# An antibody Fv against a bacterial GIY-YIG nuclease

The target is a bacterial GIY-YIG nuclease family protein: MDRRQQAEERKRVFSQRYVYLLRCSDGSLYCGISSDPEARLKQHNYGVGAKYTRSRRPCQLVYTEGPYEYGRALSREAAVKKMTKAEKERLLDTTKNRC

The starting Fv, numbered sequentially along each chain, is: VH: QVQLVQSGAEVKKPGASVKVSCKASGYSFTDYRISWVRQAPGQGLEWMGVINYGGYKKYAQKLQGRVTMTTDTSTSTAYMELRSLRSDDTAVYYCARLKLNRLSVWGQGTTVTVSS VL: DIQMTQSPSSLSASVGDRVTITCRASEDIGLNLSWYQQKPGKAPKLLIYAASTLQTGVPSRFSGSGSGTDFTLTISSLQPEDFATYYCQQGFGRTTFGQGTKLEIK

The predicted pose of the binder on its target:
Amino acid sequence: MDRRQQAEERKRVFSQRYVYLLRCSDGSLYCGISSDPEARLKQHNYGVGAKYTRSRRPCQLVYTEGPYEYGRALSREAAVKKMTKAEKERLLDTTKNRC
Amino acid sequence: QVQLVQSGAEVKKPGASVKVSCKASGYSFTDYRISWVRQAPGQGLEWMGVINYGGYKKYAQKLQGRVTMTTDTSTSTAYMELRSLRSDDTAVYYCARLKLNRLSVWGQGTTVTVSS
Amino acid sequence: DIQMTQSPSSLSASVGDRVTITCRASEDIGLNLSWYQQKPGKAPKLLIYAASTLQTGVPSRFSGSGSGTDFTLTISSLQPEDFATYYCQQGFGRTTFGQGTKLEIK
Repeated sequence: MDRRQQAEERKRVFSQRYVYLLRCSDGSLYCGISSDPEARLKQHNYGVGAKYTRSRRPCQLVYTEGPYEYGRALSREAAVKKMTKAEKERLLDTTKNRC
Repeated sequence: QVQLVQSGAEVKKPGASVKVSCKASGYSFTDYRISWVRQAPGQGLEWMGVINYGGYKKYAQKLQGRVTMTTDTSTSTAYMELRSLRSDDTAVYYCARLKLNRLSVWGQGTTVTVSS
Repeated sequence: DIQMTQSPSSLSASVGDRVTITCRASEDIGLNLSWYQQKPGKAPKLLIYAASTLQTGVPSRFSGSGSGTDFTLTISSLQPEDFATYYCQQGFGRTTFGQGTKLEIK
């Protein structure tokens, strides 16, 4: 892969995002967006993620969606953040998504 | 280095159960989920389910009630148990490491034969 | 569940040919599409993920494209070791695989 192709691939990957849910230690669900939710989980559990998760460690990655292009991922994150806890739980464990 | 090693082949009669093990090495077991996929002779890949170390799991709808997936983090091992076996459960059973939404590393497969 | 439909189910081709395999999802899955290669008696091997990203160690003659519902795997110049069965896969919700495409030597 030449230098131009490598640069183009990095730009494409940089623009992709996943929407993810963490199960926090208090049983709550945290929604975030990241190019690498598995790496981001480590940051959350190390205490450099978000204020919400810092006091609720350890967290578990329980759901990922995507990847999507950046703008679409932002819209989806906003939609998931507006969900109630019951709606987020259905995303994890409904017959449509999970058992 | 990253490796999933499965238990050996099994021959079972209809109505029995089988439990296949999948031992992970070369990575932090709790960083990724494990999926199970089976393949009947001459057929395609059929997803069976996924489990994470925190106990969250999701099974294929067709297998609800017959399958149980568990993990043992102290031995870095995942297990899949299929009960009430039928002849059409004859397949190669694979475990695979789920990295985000892709199956990045696969075990060698465990042949399960169900015959009377 | 999201159904994944591959086309064709099988094809014959010669070394050096350009081969195209398609995969259609029953609903929009964004870029959530992976391709696997499987040879007889072996576990599947990940080739491409996120629709177009090559897995480490996969030759550059393999490429993927598409988003939403329509996806393509292309082999630009077929090699003897590429004769295998290919599967697409989505992991949105419950994981589903396409039915497979068997690529045979002509």

All structures and outcomes here come from a prediction model, not from measurement, and real binding may differ.

## CDR-L1 and CDR-H2

Q: Are heavy Y56F and light L31I together likely to gain or lose affinity for the target?

A: They are likely to lose a great deal. In the parent (the best design so far), heavy Tyr56 in CDR-H2 hydrogen-bonds to target Arg23 and rests against it and Val62. Light Leu31 in CDR-L1 lies against target Gln16 and Pro67, with a backbone hydrogen bond to the proline. Phenylalanine lacks tyrosine's hydroxyl, and isoleucine branches closer to the backbone than leucine. The variant has no reliable modelled placement, and this trial cannot separate the two replacements.

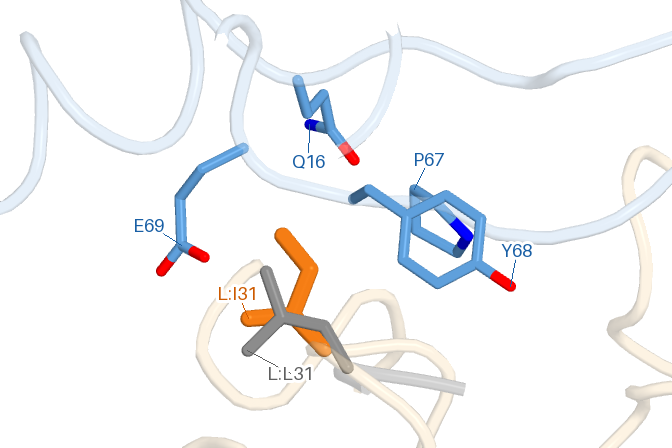
Light L31I near target Gln16, Pro67 and Tyr68, with the old side chain gray, the new one orange and the target's residues blue. Here and below, any dashes link polar atoms that lie close in one sampled model; the discussion ignores those that don't recur across predictions.

Q: Can light L31I alone be regarded as beneficial?

A: No, it is predicted to be highly detrimental. The complex again cannot be modelled with confidence, so this replacement could account for the previous result without Y56F. Isoleucine is as hydrophobic as leucine, which points to shape: its early branch may crowd the spot where the light backbone meets target Pro67.

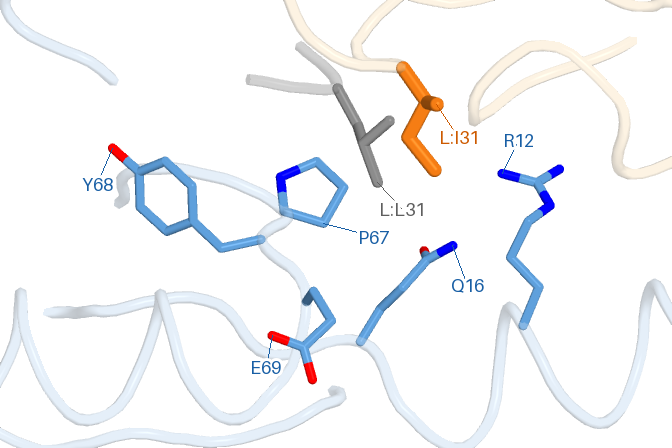
Light L31I beside target Gln16, Pro67, Tyr68 and Glu69.

Q: Does heavy K58Q lose or gain affinity relative to the parent?

A: Neither, by prediction. Heavy Lys58 in CDR-H2 only grazes target Leu92, while the glutamine leans on target Thr94, as light Arg94 now does too. The positive charge seems to contribute little in this parent, which stays unchanged.

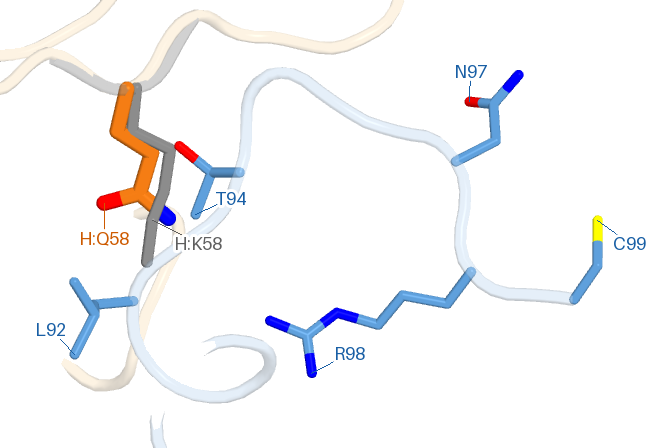
Heavy K58Q near target Leu92 and Thr94.

## CDR-H3 and light position 32

Q: Does the variant with heavy L100M and light N32S bind more tightly than the parent?

A: Yes, it is predicted to bind much more tightly. Heavy Leu100 in CDR-H3 sits against target Tyr18, Pro37 and Glu38, hydrogen-bonding to Glu38 through its own backbone. Methionine keeps that bond, adds a backbone bond to Tyr18, and lies along Tyr18 and Asp36. In CDR-L1, serine preserves the asparagine's contact with target Gly66 and adds a hydrogen bond to its backbone.

Elsewhere, heavy Arg33 gains a hydrogen bond to target Thr64, heavy Asn52 gains one to target Gln60, and heavy Asn101 meets target Tyr18, although heavy Asp31 loses its salt bridge to target Lys42. A flexible methionine and a small serine may let the loops settle more closely. Neither can be credited alone, and both are carried forward.

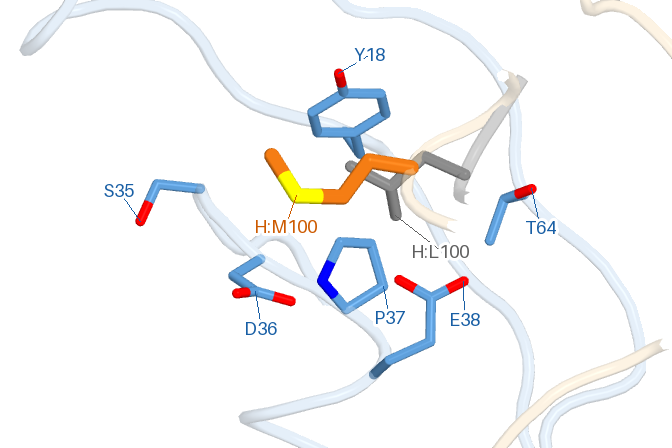
Heavy L100M among target Tyr18, Asp36, Pro37 and Glu38.

Q: Is affinity likely to rise or fall with heavy L98H and light S32Q?

A: It is likely to fall sharply. Heavy Leu98 in CDR-H3 only brushes target Glu38, whereas light Ser32 bonds to the backbone of target Gly66. The variant yields no dependable complex to inspect. Glutamine may be too long for the serine's place, or histidine may disturb the heavy loop.

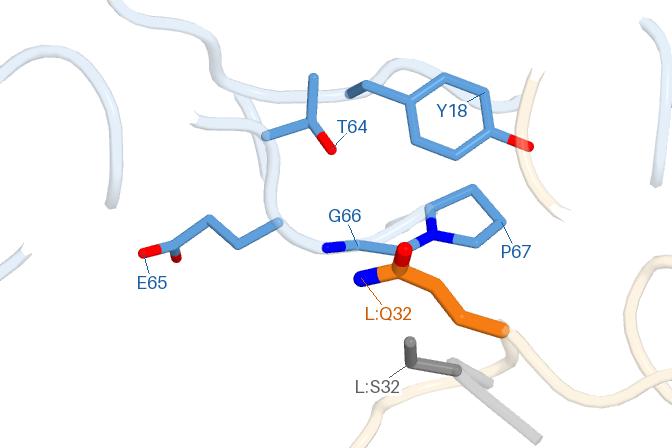
Light S32Q near target Glu65, Gly66 and Pro67.

Q: Can heavy K99R be considered beneficial for engaging the target?

A: Yes, the model predicts a clear benefit. Heavy Lys99 in CDR-H3 hardly reaches target Glu38, but arginine rests against it and forms a salt bridge with target Asp36. Both side chains are positive, so arginine's reach and broad charged tip probably suit this acidic patch better.

Heavy Thr30 and Asp31 also pick up a hydrogen bond and a salt bridge, respectively, to target Lys42. Heavy Tyr32 loses contact with target Glu38, and heavy Arg33 loses its bond to target Thr64. K99R joins the parent.

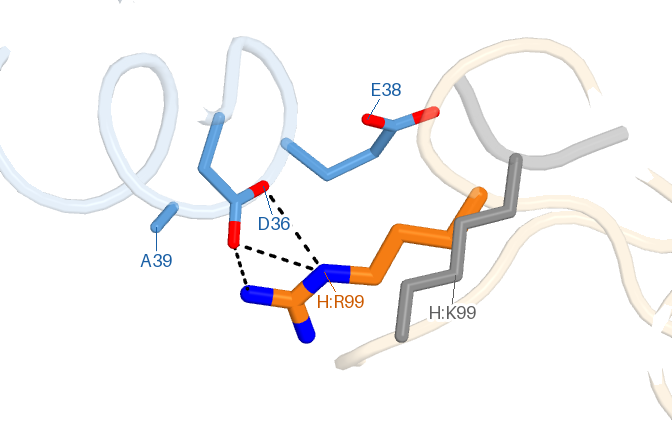
Heavy K99R beside target Asp36 and Glu38.

## Heavy position 56 and the surrounding loops

Q: Do heavy R33Y and Y56M, with light L31E and F92P, lose or gain affinity?

A: They are expected to lose heavily. In the parent, heavy Arg33 in CDR-H1 pairs with target Glu38, and heavy Tyr56 covers target Gln60 and Val62. Light Leu31 and Phe92, the latter in CDR-L3, together line the target stretch from Glu65 to Tyr68. The replacements remove a salt-bridging charge, strip away aromatic surface and put an acid against target Pro67. No trustworthy binding mode emerges, and any of them could be responsible.

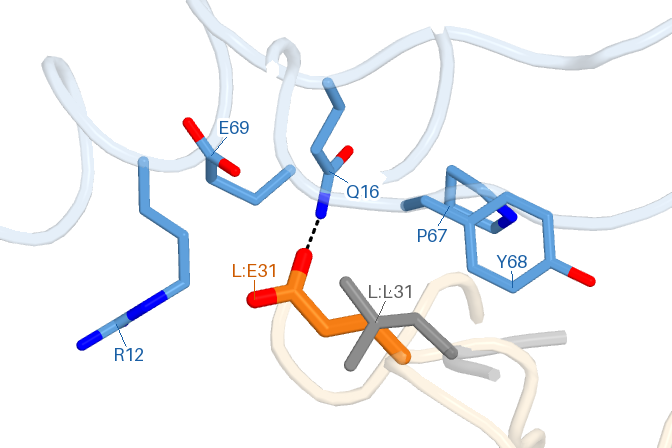
Light L31E near target Gln16, Pro67, Tyr68 and Glu69.

Q: Do heavy Y56D and K57T make the Fv bind more tightly?

A: No, predicted binding is far weaker. The aspartate retains neither heavy Tyr56's contact with target Gln60 and Val62 nor its backbone bond to Gln60. Heavy position 57 has no lasting contact as either lysine or threonine.

The Fv moves on the target, and light Leu54 gains a backbone bond to target Glu9. Hydrogen bonds are lost from heavy Thr30 to target Lys42, heavy Lys58 to target Leu92 and heavy Met100 to target Glu38. The cost seems to be spread across the interface, and cannot be assigned to one replacement. The parent stays.

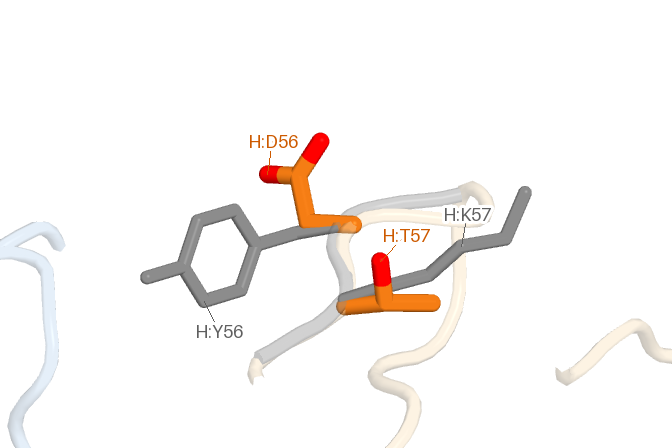
Heavy Y56D and K57T, with the old binder laid onto the new pose and no target residue close enough to be drawn.

Q: Are heavy Y56D, N101T and R102H, with light T53S, likely to gain or lose affinity?

A: They are likely to gain it, by a clear margin. The Fv again repositions, but this time heavy Asp56 forms a salt bridge with target Arg23 and touches Val62. In CDR-H3, heavy Thr101 keeps the asparagine's contact with target Tyr18 and its bond to the Gly66 backbone, trading a hydrogen bond to Thr64 for close contact with Thr64 and Glu65. Heavy 102 and light 53 go from marginal contact to nothing steady.

Heavy Arg33 gives up its salt bridge to target Glu38 and meets Val62, while heavy Tyr32 returns to Glu38. Since Y56D appears in both a predicted loss and a predicted gain, its value probably depends on accompanying changes that let it reach target Arg23. All four replacements are carried forward.

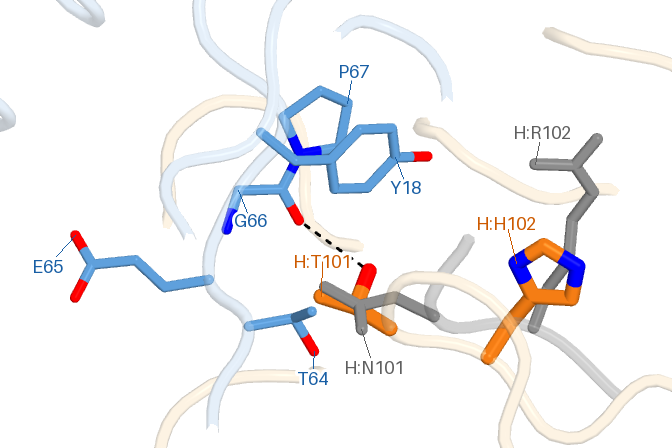
Heavy N101T and R102H near target Tyr18, Thr64, Glu65 and Gly66.

## The target's strand and tail, and CDR-L2

Q: Is the combination of heavy D31Y, R33Y and N52F with light R94Y beneficial?

A: No, it is computed to be very detrimental. In the parent, heavy Arg33 runs along the target strand at Leu61, Val62 and Thr64, hydrogen-bonding to Thr64. Heavy Asn52 bonds to target Gln60 and the Leu61 backbone. Heavy Asp31 touches target Lys42, and light Arg94 pairs with target Asp93. Aromatic rings may be too bulky to reproduce these largely polar interactions, but the model cannot place the variant convincingly, and no replacement is isolated.

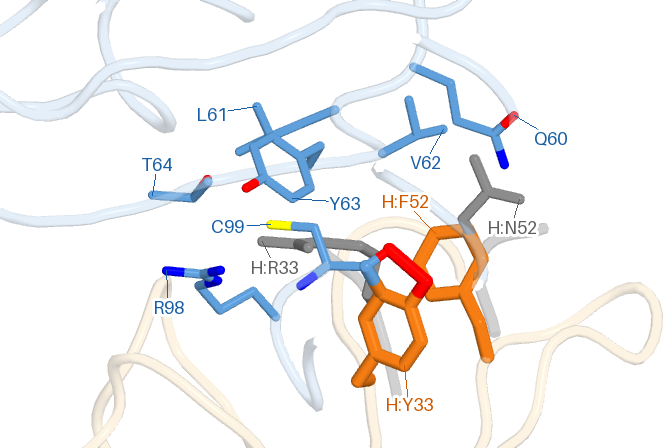
Heavy R33Y and N52F along target Gln60, Leu61, Val62, Tyr63 and Thr64.

Q: Does affinity go up or down with heavy K57M and K58R plus light G30V and S52T?

A: Predicted affinity stays about level. Heavy Met57 reaches target Thr95 and Lys96, which the lysine does not engage firmly. Heavy Arg58 keeps the lysine's bond to the target Leu92 backbone, drops the one to Leu91 and adds contact with Tyr63. Light Val30 leans on target Tyr68 and Arg72, which glycine only skims.

However, light Thr52 in CDR-L2 lacks the serine's hydrogen bond to target Arg12. Heavy Arg99 also loses a salt bridge to target Glu38, and light Leu31 its backbone bond to target Pro67. Gains and losses may cancel, and the parent is retained.

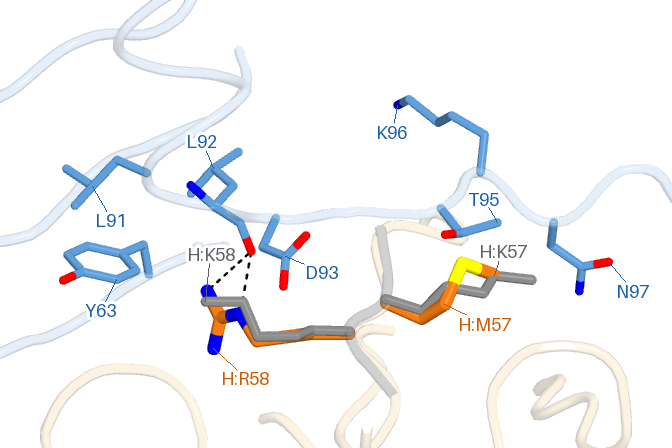
Heavy K58R and K57M near target Tyr63, Leu92, Asp93, Thr95 and Lys96.

Q: Do light S52Q and R94H tighten binding?

A: No, the variant is expected to bind about as tightly as the parent. Light Gln52 gives up the bond to target Arg12 and merely grazes Gln16. Light His94 loses the salt bridge to target Asp93 with nothing steady in exchange. Both interactions appear dispensable, perhaps because water competes well for these polar groups.

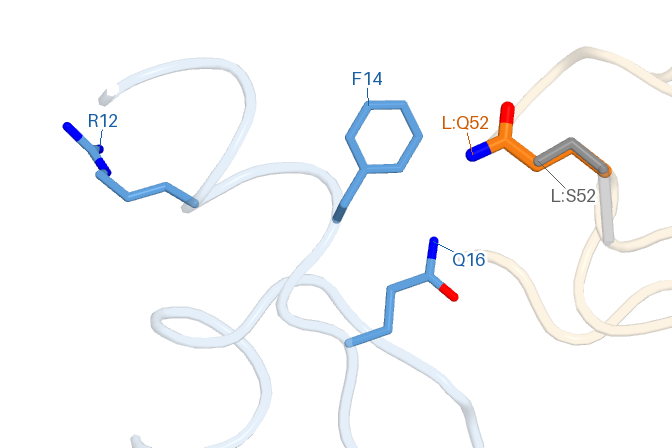
Light S52Q near target Arg12, Phe14 and Gln16.

Q: Are heavy Y53T and R99T, with light D28S and S32L, likely to strengthen or weaken binding?

A: They are likely to weaken it greatly. The replacements remove heavy Tyr53's ring from target Gln60, heavy Arg99's charge from target Asp36 and Glu38, and light Asp28's charge from target Arg72. Leucine also cannot make light Ser32's side-chain hydrogen bond near target Gly66. The variant's placement is too uncertain to show which matters most, though losing the arginine fits the earlier benefit of K99R.

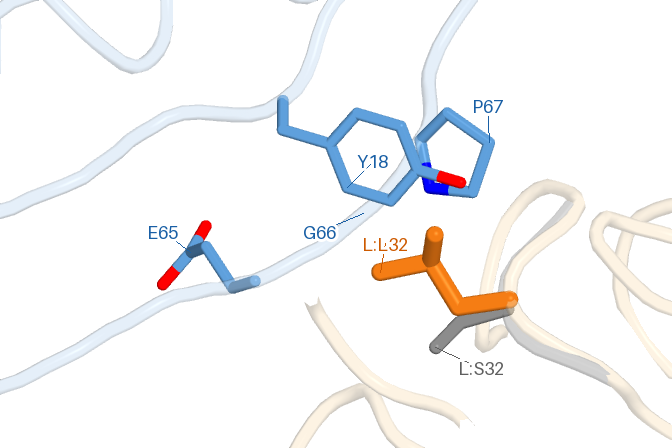
Light S32L near target Tyr18, Glu65, Gly66 and Pro67, with the variant laid onto the earlier design's pose.

Q: Can light S52I be regarded as beneficial?

A: No, it is predicted to be inconsequential. Isoleucine exchanges the hydrogen bond to target Arg12 for contact with Glu9 and Val13. Light Leu31 gains contact with target Tyr68, while salt bridges from heavy Arg99 to target Glu38 and light Arg94 to target Asp93 disappear. Light position 52 seems to accept polar and hydrophobic side chains alike.

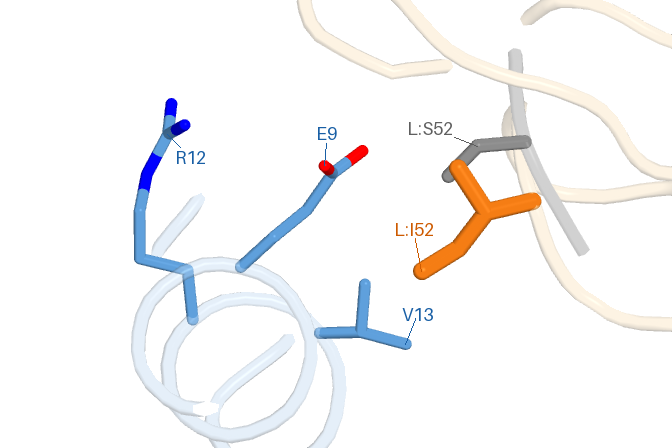
Light S52I beside target Glu9, Arg12 and Val13.

## The heavy loops near target Glu38 and Gln60

Q: Does heavy Y32F lose or gain affinity relative to the parent?

A: Neither is predicted. In CDR-H1, phenylalanine rests against target Glu38 just as tyrosine does, suggesting that the hydroxyl adds little. The parent keeps its tyrosine.

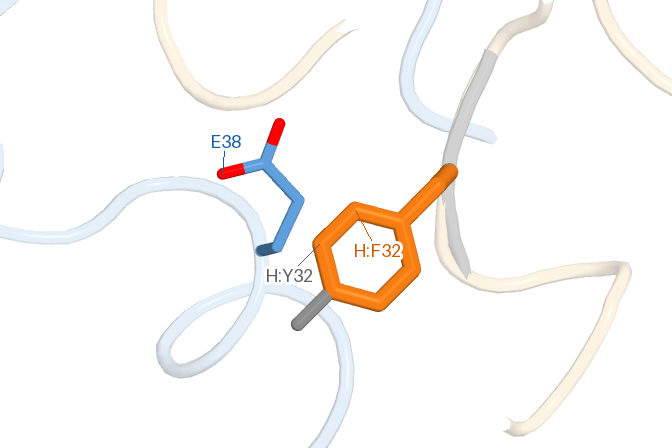
Heavy Y32F beside target Glu38.

Q: Does the variant with heavy G54A and M100N bind more tightly?

A: No, it is expected to bind less tightly. Heavy Ala54 in CDR-H2 makes fuller contact with target Gln60 than glycine does. Heavy Asn100 preserves the backbone bonds to target Glu38 and Thr64 and still meets Tyr18, but touches Pro37 instead of Asp36. Meanwhile, heavy Arg33 loses close contact with target Val62 and Thr64, as heavy Asp56 does with target Arg23. The shorter, polar asparagine may fill methionine's space less well, or the alanine's methyl may nudge CDR-H2 outward. Neither replacement is kept.

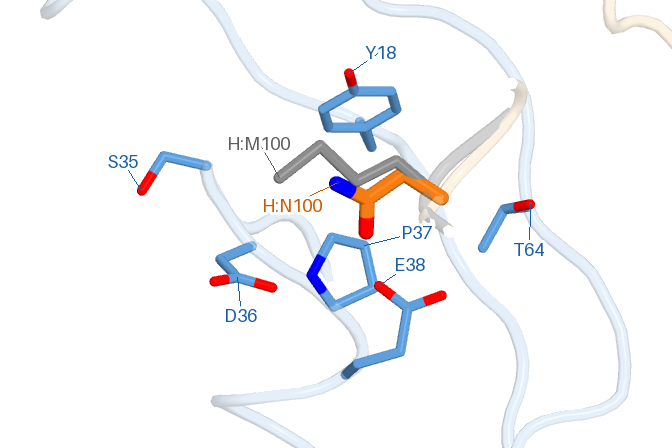
Heavy M100N among target Tyr18, Asp36, Pro37, Glu38 and Thr64.

## What this target wants from a binder

The best design carries heavy Y56D, K99R, L100M, N101T and R102H, with light N32S and T53S. Its interface is modelled confidently, and it is predicted to bind far better than the starting Fv.

Its sequence is: VH: QVQLVQSGAEVKKPGASVKVSCKASGYSFTDYRISWVRQAPGQGLEWMGVINYGGDKKYAQKLQGRVTMTTDTSTSTAYMELRSLRSDDTAVYYCARLRMTHLSVWGQGTTVTVSS VL: DIQMTQSPSSLSASVGDRVTITCRASEDIGLSLSWYQQKPGKAPKLLIYAASSLQTGVPSRFSGSGSGTDFTLTISSLQPEDFATYYCQQGFGRTTFGQGTKLEIK

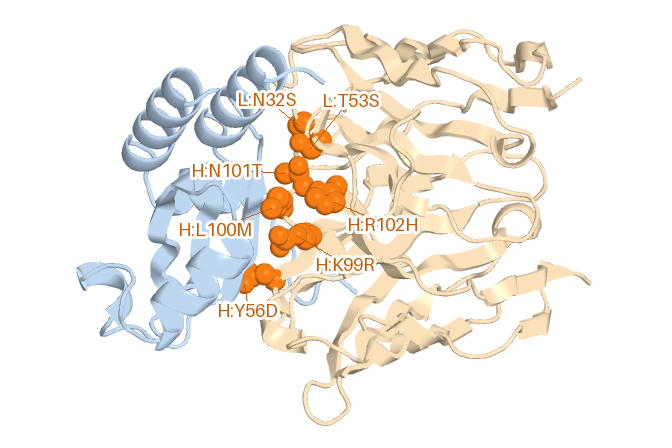
The whole final complex, with the target pale blue, the binder pale orange and the side chains that differ from the start as orange spheres.

The predictions favor a CDR-H3 with arginine at heavy 99 facing target Asp36 and Glu38, a flexible hydrophobic residue at heavy 100 against target Tyr18, and a small polar residue at heavy 101 near target Gly66. On the light chain, they favor leucine at 31 against target Pro67 and serine at 32 bonding to the Gly66 backbone. The evidence is most direct for heavy Arg99 and light Leu31, the two of these positions changed on their own.

Along the target strand from Gln60 to Thr64, the favored design keeps the hydrogen-bonding heavy Arg33 and Asn52. Aspartate at heavy 56 appears to suit only a pose that brings it to target Arg23. There is more freedom at light 52, at heavy 58 and in the choice of tyrosine or phenylalanine at heavy 32.

Above all, the predictions argue against isoleucine at light 31. Glutamine or leucine at light 32, aromatic rings at heavy 33 and 52, and loss of the charge at heavy 99 also look risky, although each appears only alongside other replacements.